# Mutating a minibinder against an ArsR family regulator

The starting design was an 88-residue helical minibinder, modelled against an ArsR family transcriptional regulator from the Bacillus cereus group. Every structure and binding verdict here came from computation, not from experiment.

Target sequence: MLLHDYPLKTREILIVFDLLRVMNKDNVIQPGDKELYEICGYGGPRYFKKHLDKLIHLGIINKKEINKKVILTFNNRLVAAGELGPKIFT

Starting binder: QNNAGATLKTKKAKERFASRLMSILMDKKLSKSEKKKETVDYIKPYAENVGIDDEDEIEEIFTKLYDIAKNEPERLPVAIPLLIPVLS

Binder helix 3 lay along a target helix, with Lys64, Leu65 and Ile68 around target Phe17 and a salt bridge from Lys64 to target Asp18. Binder helix 4 crossed a hydrophobic stretch of the target that included Ile13, Phe17, Leu20 and Phe89, while helix 1 met target Leu84, Ile88 and Phe89. Each variant below mutated the current lead, the best binder up to that point.

## p.Arg75Lys

Arg75, in binder helix 4, hydrogen-bonded to the backbone of target Leu20 and Met23 and rested against Met23. Lysine was predicted to bind better, and this variant became the current lead. Lys75 kept those interactions and added packing against target Leu20, although binder Ala18, Pro77 and Pro81 lost contacts. Its slimmer tip may have fitted this backbone site more easily.

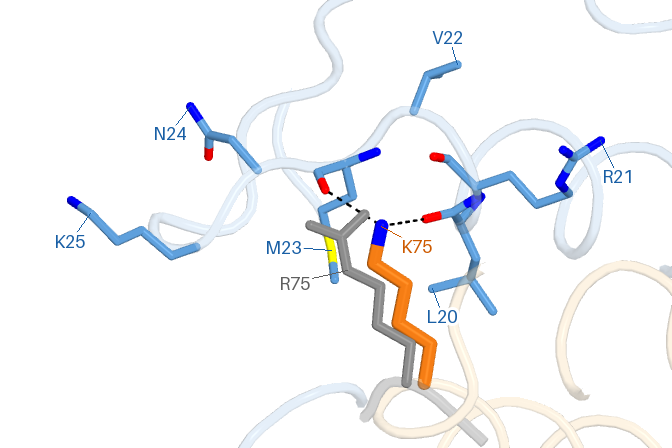
The p.Arg75Lys site near target Leu20 and Met23, with the old side chain gray, the new one orange and target residues blue. These views use one predicted model apiece and draw its polar contacts as dashes; the text counts only contacts that most of the models share.

## p.Ile52Lys + p.Ala79Leu

Binder loop residue Ile52 grazed target Thr10, and Ala79 in helix 4 sat against target Phe17. The pair was strongly disfavored by the calculation. No reliable binding arrangement emerged, so there were no new contacts to inspect. Crowding by leucine was plausible, but the added charge could also have contributed.

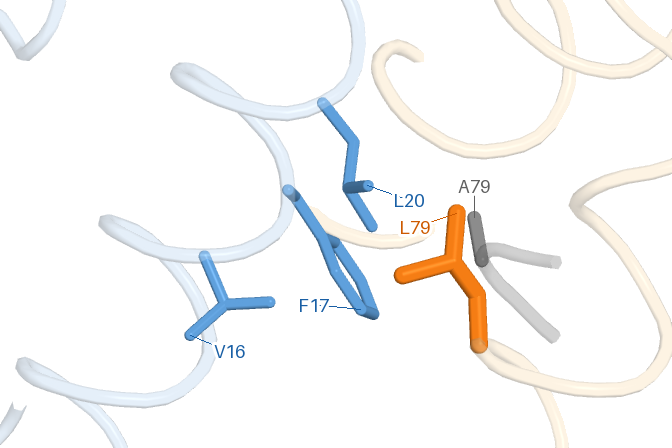
The p.Ala79Leu site with target Val16, Phe17 and Leu20.

## p.Val86Ala

Val86, late in binder helix 4, touched target Leu8 and Ile13. Trimming it to alanine was expected to reduce affinity. Ala86 still reached both partners, but a lone methyl group probably covered them less fully.

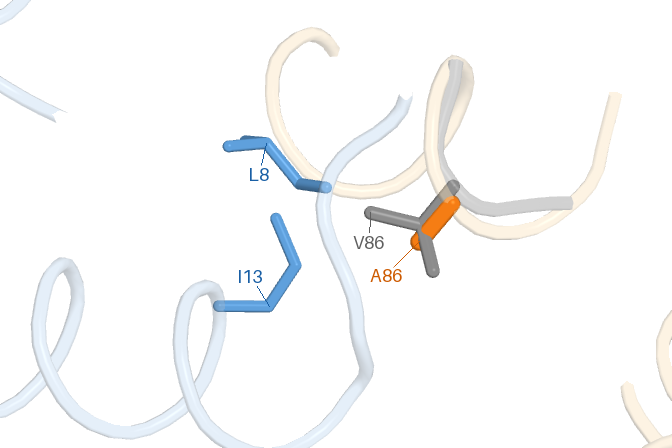
The p.Val86Ala site beside target Leu8 and Ile13.

## p.Pro81Ile

In binder helix 4, Pro81 leaned on target Phe89. Isoleucine left predicted binding about the same and was not kept. It retained that contact and reached target Leu3 and Ile88, while binder Val78 traded target Val79 for Leu20. The wider hydrophobic reach brought no evident benefit.

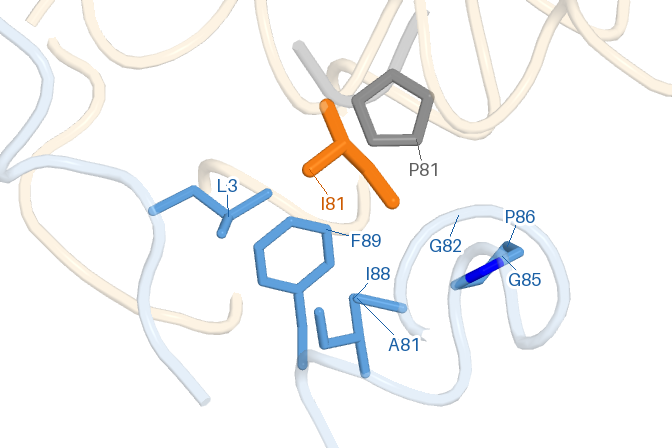
The p.Pro81Ile site with target Leu3, Ile88 and Phe89.

## p.Ile61Met + p.Pro85Phe

Ile61 in binder helix 3 contacted target Thr10, while Pro85 in helix 4 only brushed target Pro7 and Ile88. The result was a large predicted loss. Met61 spread over target Thr10, Ile13 and Leu14, and Phe85 met target Leu8, Ile60 and Leu78. These added contacts did not explain the loss, and neither mutation could be blamed alone.

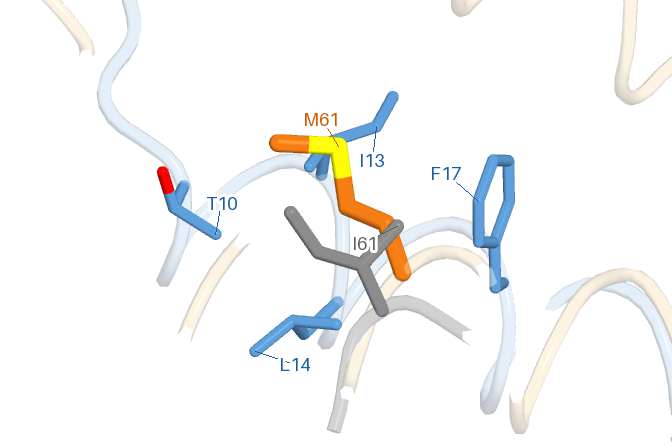
The p.Ile61Met site among target Thr10, Ile13, Leu14 and Phe17.

## p.Lys75Leu + p.Pro85Val

Binder Lys75 touched target Leu20 and Met23 and hydrogen-bonded to their backbone; binder Pro85 skimmed target Pro7 and Ile88. This variant was predicted to bind worse. Leu75 kept only the packing against target Leu20, and Val85 touched target Leu3. A leucine side chain cannot donate hydrogen bonds, a likely cost, though the valine's share was unknown.

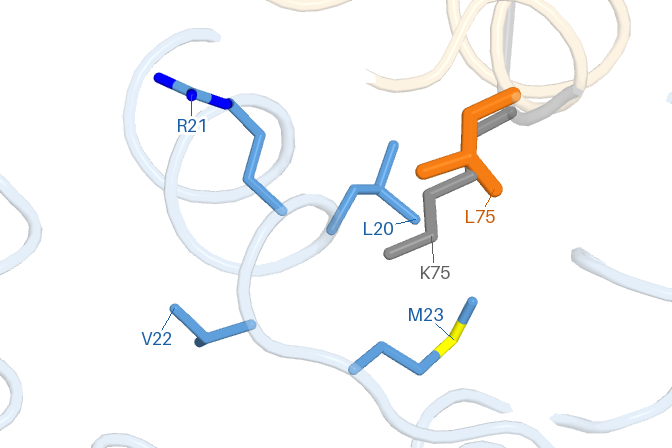
The p.Lys75Leu site alongside target Leu20 through Met23.

## p.Ile52Tyr + p.Asn71Lys

The binder's Ile52 and helix 3 residue Asn71 made glancing contact with target Thr10 and Arg21, respectively. Together, the mutations were predicted to diminish binding sharply. Binder Tyr52 and Glu57 both gained hydrogen bonds to target Thr10, while Lys71 found no stable partner. Repulsion from target Arg21 or awkward tyrosine bulk in the loop may have outweighed the new bonds.

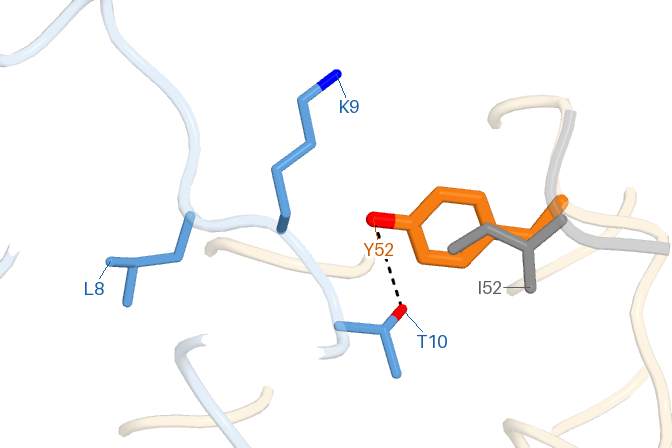
The p.Ile52Tyr site near target Leu8, Lys9 and Thr10.

## p.Met22Arg

In the current lead, Met22 of helix 1 had no consistent contact with the target. The calculation was essentially indifferent to arginine, and methionine stayed. Arg22 also found no lasting partner, which probably explained why its charge mattered little.

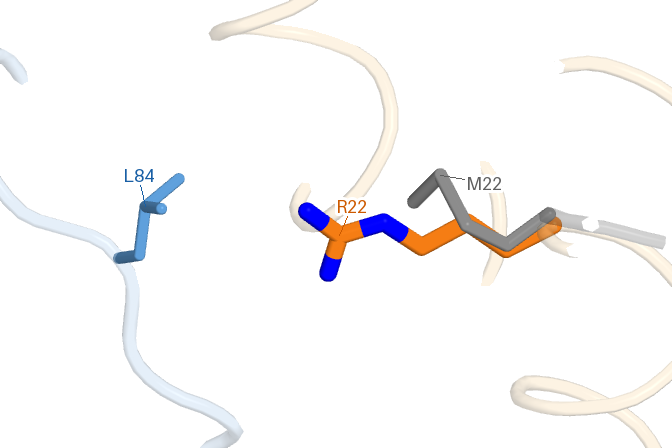
The p.Met22Arg site with target Leu84.

## p.Ile68Tyr + p.Val86Leu

Ile68 in binder helix 3 lay against target Phe17 and Arg21, and binder Val86 against target Leu8 and Ile13. Enlarging both was expected to reduce affinity greatly. Tyr68 hydrogen-bonded to the backbone of target Phe17 and Arg21, and Leu86 additionally reached target Lys9. However, binder Lys75 lost its packing against target Leu20 and Met23, as did binder Lys64 against target Asp18. The extra bulk may have displaced useful neighbours.

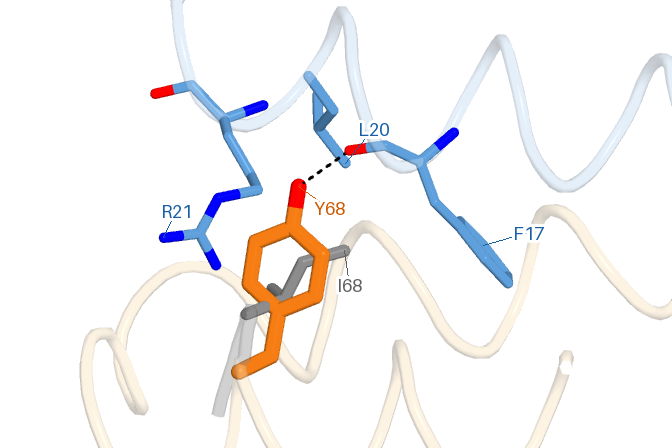
The p.Ile68Tyr site beside target Phe17, Leu20 and Arg21.

## p.Lys14His

Lys14, in helix 1 of the current lead, touched target Phe89. Histidine produced no clear predicted gain or loss and was set aside. His14 made no persistent contact, and binder Pro81 also let go of target Phe89, suggesting that these contacts contributed little.

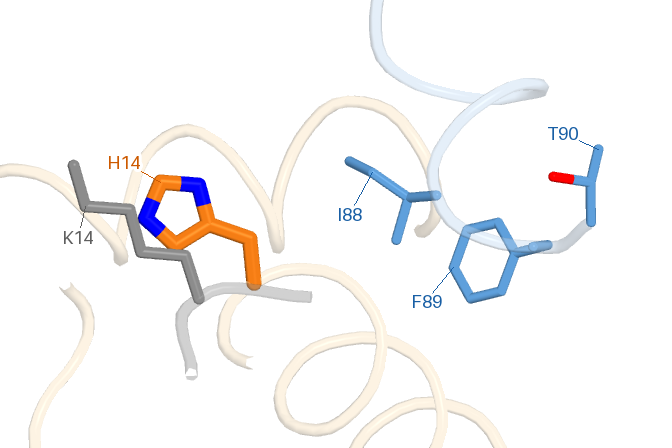
The p.Lys14His site with target Ile88, Phe89 and Thr90.

## p.Ile52Val

Binder Ile52 sat at the fringe of the interface, just reaching target Thr10. Predicted affinity held roughly level with valine, so isoleucine remained. Val52 made the same faint contact, and the missing carbon seemed dispensable.

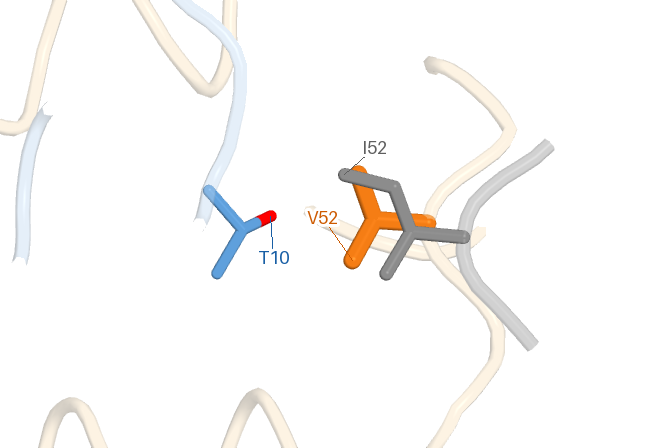
The p.Ile52Val site near target Thr10.

## p.Lys14Met

This mutation removed the charge of binder Lys14, which rested on target Phe89. The variant was predicted to bind about as well as the current lead and was not adopted. Like histidine, methionine had no regular target contact, again implying a minor role for that packing.

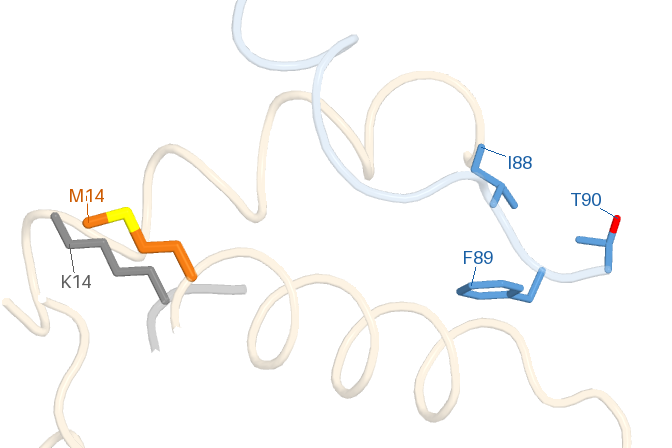
The p.Lys14Met site with target Ile88, Phe89 and Thr90.

## p.Val78Phe

Val78 in binder helix 4 contacted target Val79. Phenylalanine was disfavored by the calculation. The ring kept the same partner and binder Lys64 gained target Leu14, but binder Lys75 lost its packing against target Met23. The larger side chain may have nudged the start of helix 4 out of place.

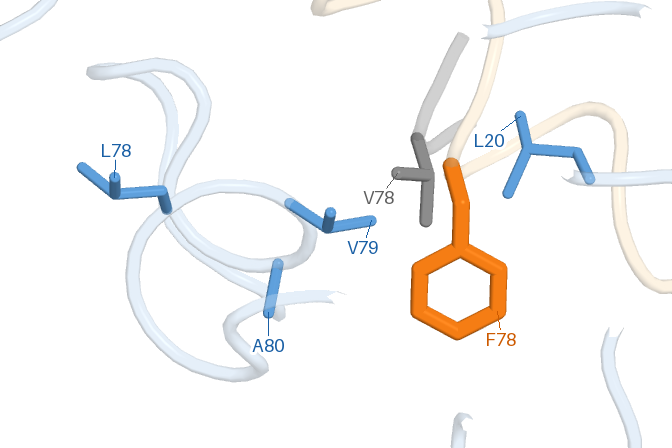
The p.Val78Phe site among target Leu20, Leu78, Val79 and Ala80.

## p.Glu60Arg + p.Ala79Met

Glu60 in binder helix 3 touched target Leu14, and binder Ala79 faced target Phe17. The combination gave a predicted loss. Both new residues kept those partners, but binder Ile68 came off target Phe17, and Lys75 stopped packing against target Leu20 and Met23. Methionine may have acted as a wedge, although the charge reversal was not tested separately.

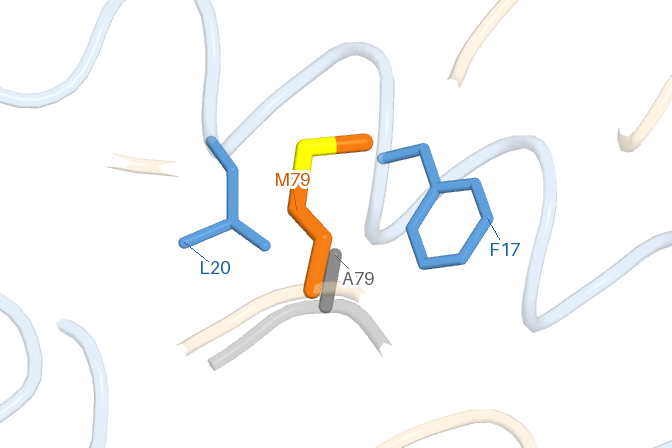
The p.Ala79Met site beside target Phe17 and Leu20.

## p.Lys11Gln

Lys11 in binder helix 1 lacked a settled target partner. Glutamine left expected affinity essentially unchanged and was not carried forward. It was equally unengaged, consistent with a peripheral position.

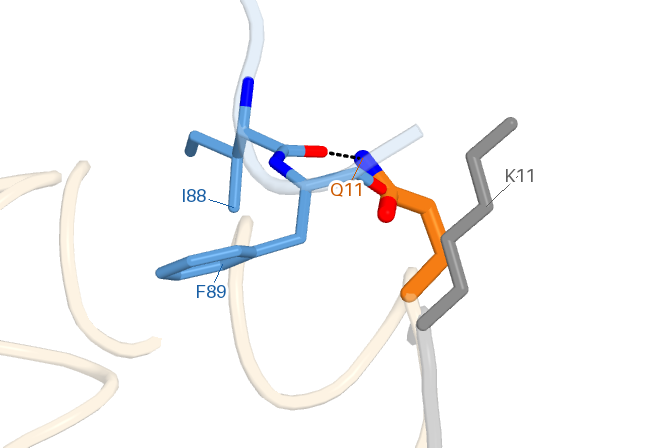
The p.Lys11Gln site with target Ile88 and Phe89.

## p.Ala79Leu + p.Pro81Met

Binder Ala79 and Pro81 met target Phe17 and Phe89, respectively. With both replaced, the design was predicted to bind far worse. Leu79 touched target Phe17 and Leu20, while Met81 switched to target Leu3. Binder Ile68, Lys75 and Val78 lost packing against target Phe17, Leu20 and Val79, respectively. Crowding at binder position 79 would fit all the variants that enlarged it, though each carried a second mutation.

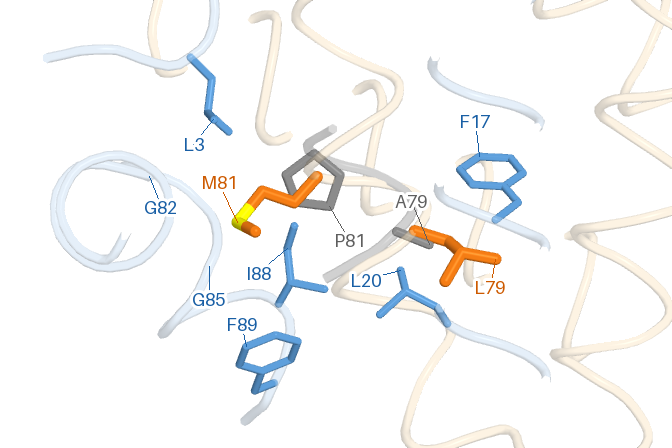
The p.Ala79Leu + p.Pro81Met sites with target Leu3, Phe17, Leu20 and Phe89.

## p.Leu82Phe + p.Pro85Asp

In binder helix 4, Leu82 contacted target Leu78, and Pro85 lightly touched target Pro7 and Ile88. The pair was predicted to boost binding and joined the current lead. Phe82 nestled among target Leu8, Ile13, Val16, Phe17 and Leu78. Asp85 lay against target Leu78 and Val79 and hydrogen-bonded to the backbone of target Val79 and Ala80. Nearby, target Leu20 packed against binder Val78 instead of Lys75, and binder Val86 lost target Leu8.

The ring probably filled a hydrophobic hollow, while the carboxylate suited the exposed backbone amides at the start of a target helix. Neither mutation was tested alone, so the credit belonged to the pair.

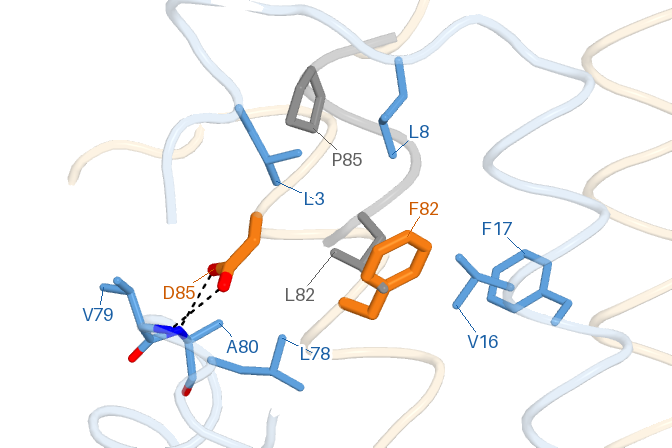
The p.Leu82Phe + p.Pro85Asp sites with target Leu8, Val16, Phe17, Leu78, Val79 and Ala80.

## The final design and what the target wants

The best design carried p.Arg75Lys + p.Leu82Phe + p.Pro85Asp. It was predicted to bind far better than the start, with a confidently modelled interface.

Final binder: QNNAGATLKTKKAKERFASRLMSILMDKKLSKSEKKKETVDYIKPYAENVGIDDEDEIEEIFTKLYDIAKNEPEKLPVAIPFLIDVLS

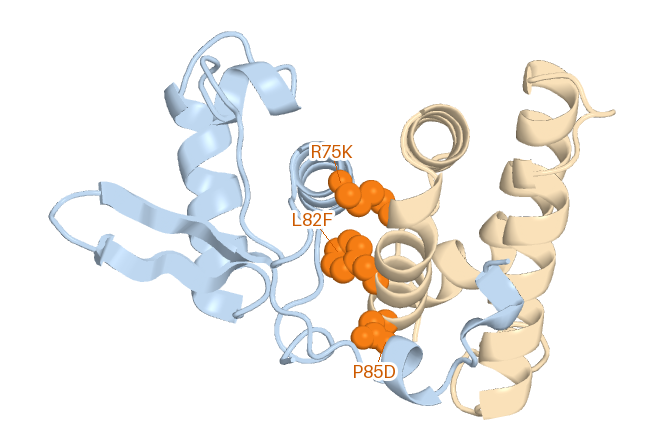
The final complex, with the target pale blue, the binder pale orange and side chains that differ from the start as orange spheres.

The predictions favored a hydrophobic centre flanked by hydrogen bonds to the target backbone. Binder Leu65, Ile68, Ala79, Phe82 and Leu83 surrounded target Phe17. On one flank, lysine was preferred at binder position 75, by the backbone of target Leu20, Arg21 and Met23. On the other, binder Asp85, introduced together with aromatic Phe82, engaged target Val79 and Ala80. Salt bridges joined binder Lys14, Lys64 and Glu72 to target Glu83, Asp18 and Arg21, respectively, though their worth was not isolated.

In the binder, the calculations preferred valine to phenylalanine at position 78 and to alanine at 86, and were indifferent to the mutations tried in helix 1. Paired mutations argued, less directly, against enlarging Ala79 or Ile68 and against making position 75 hydrophobic. Above all, the predictions favored avoiding bulk that gained new contacts at the expense of the packing around target Phe17, Leu20 and Met23.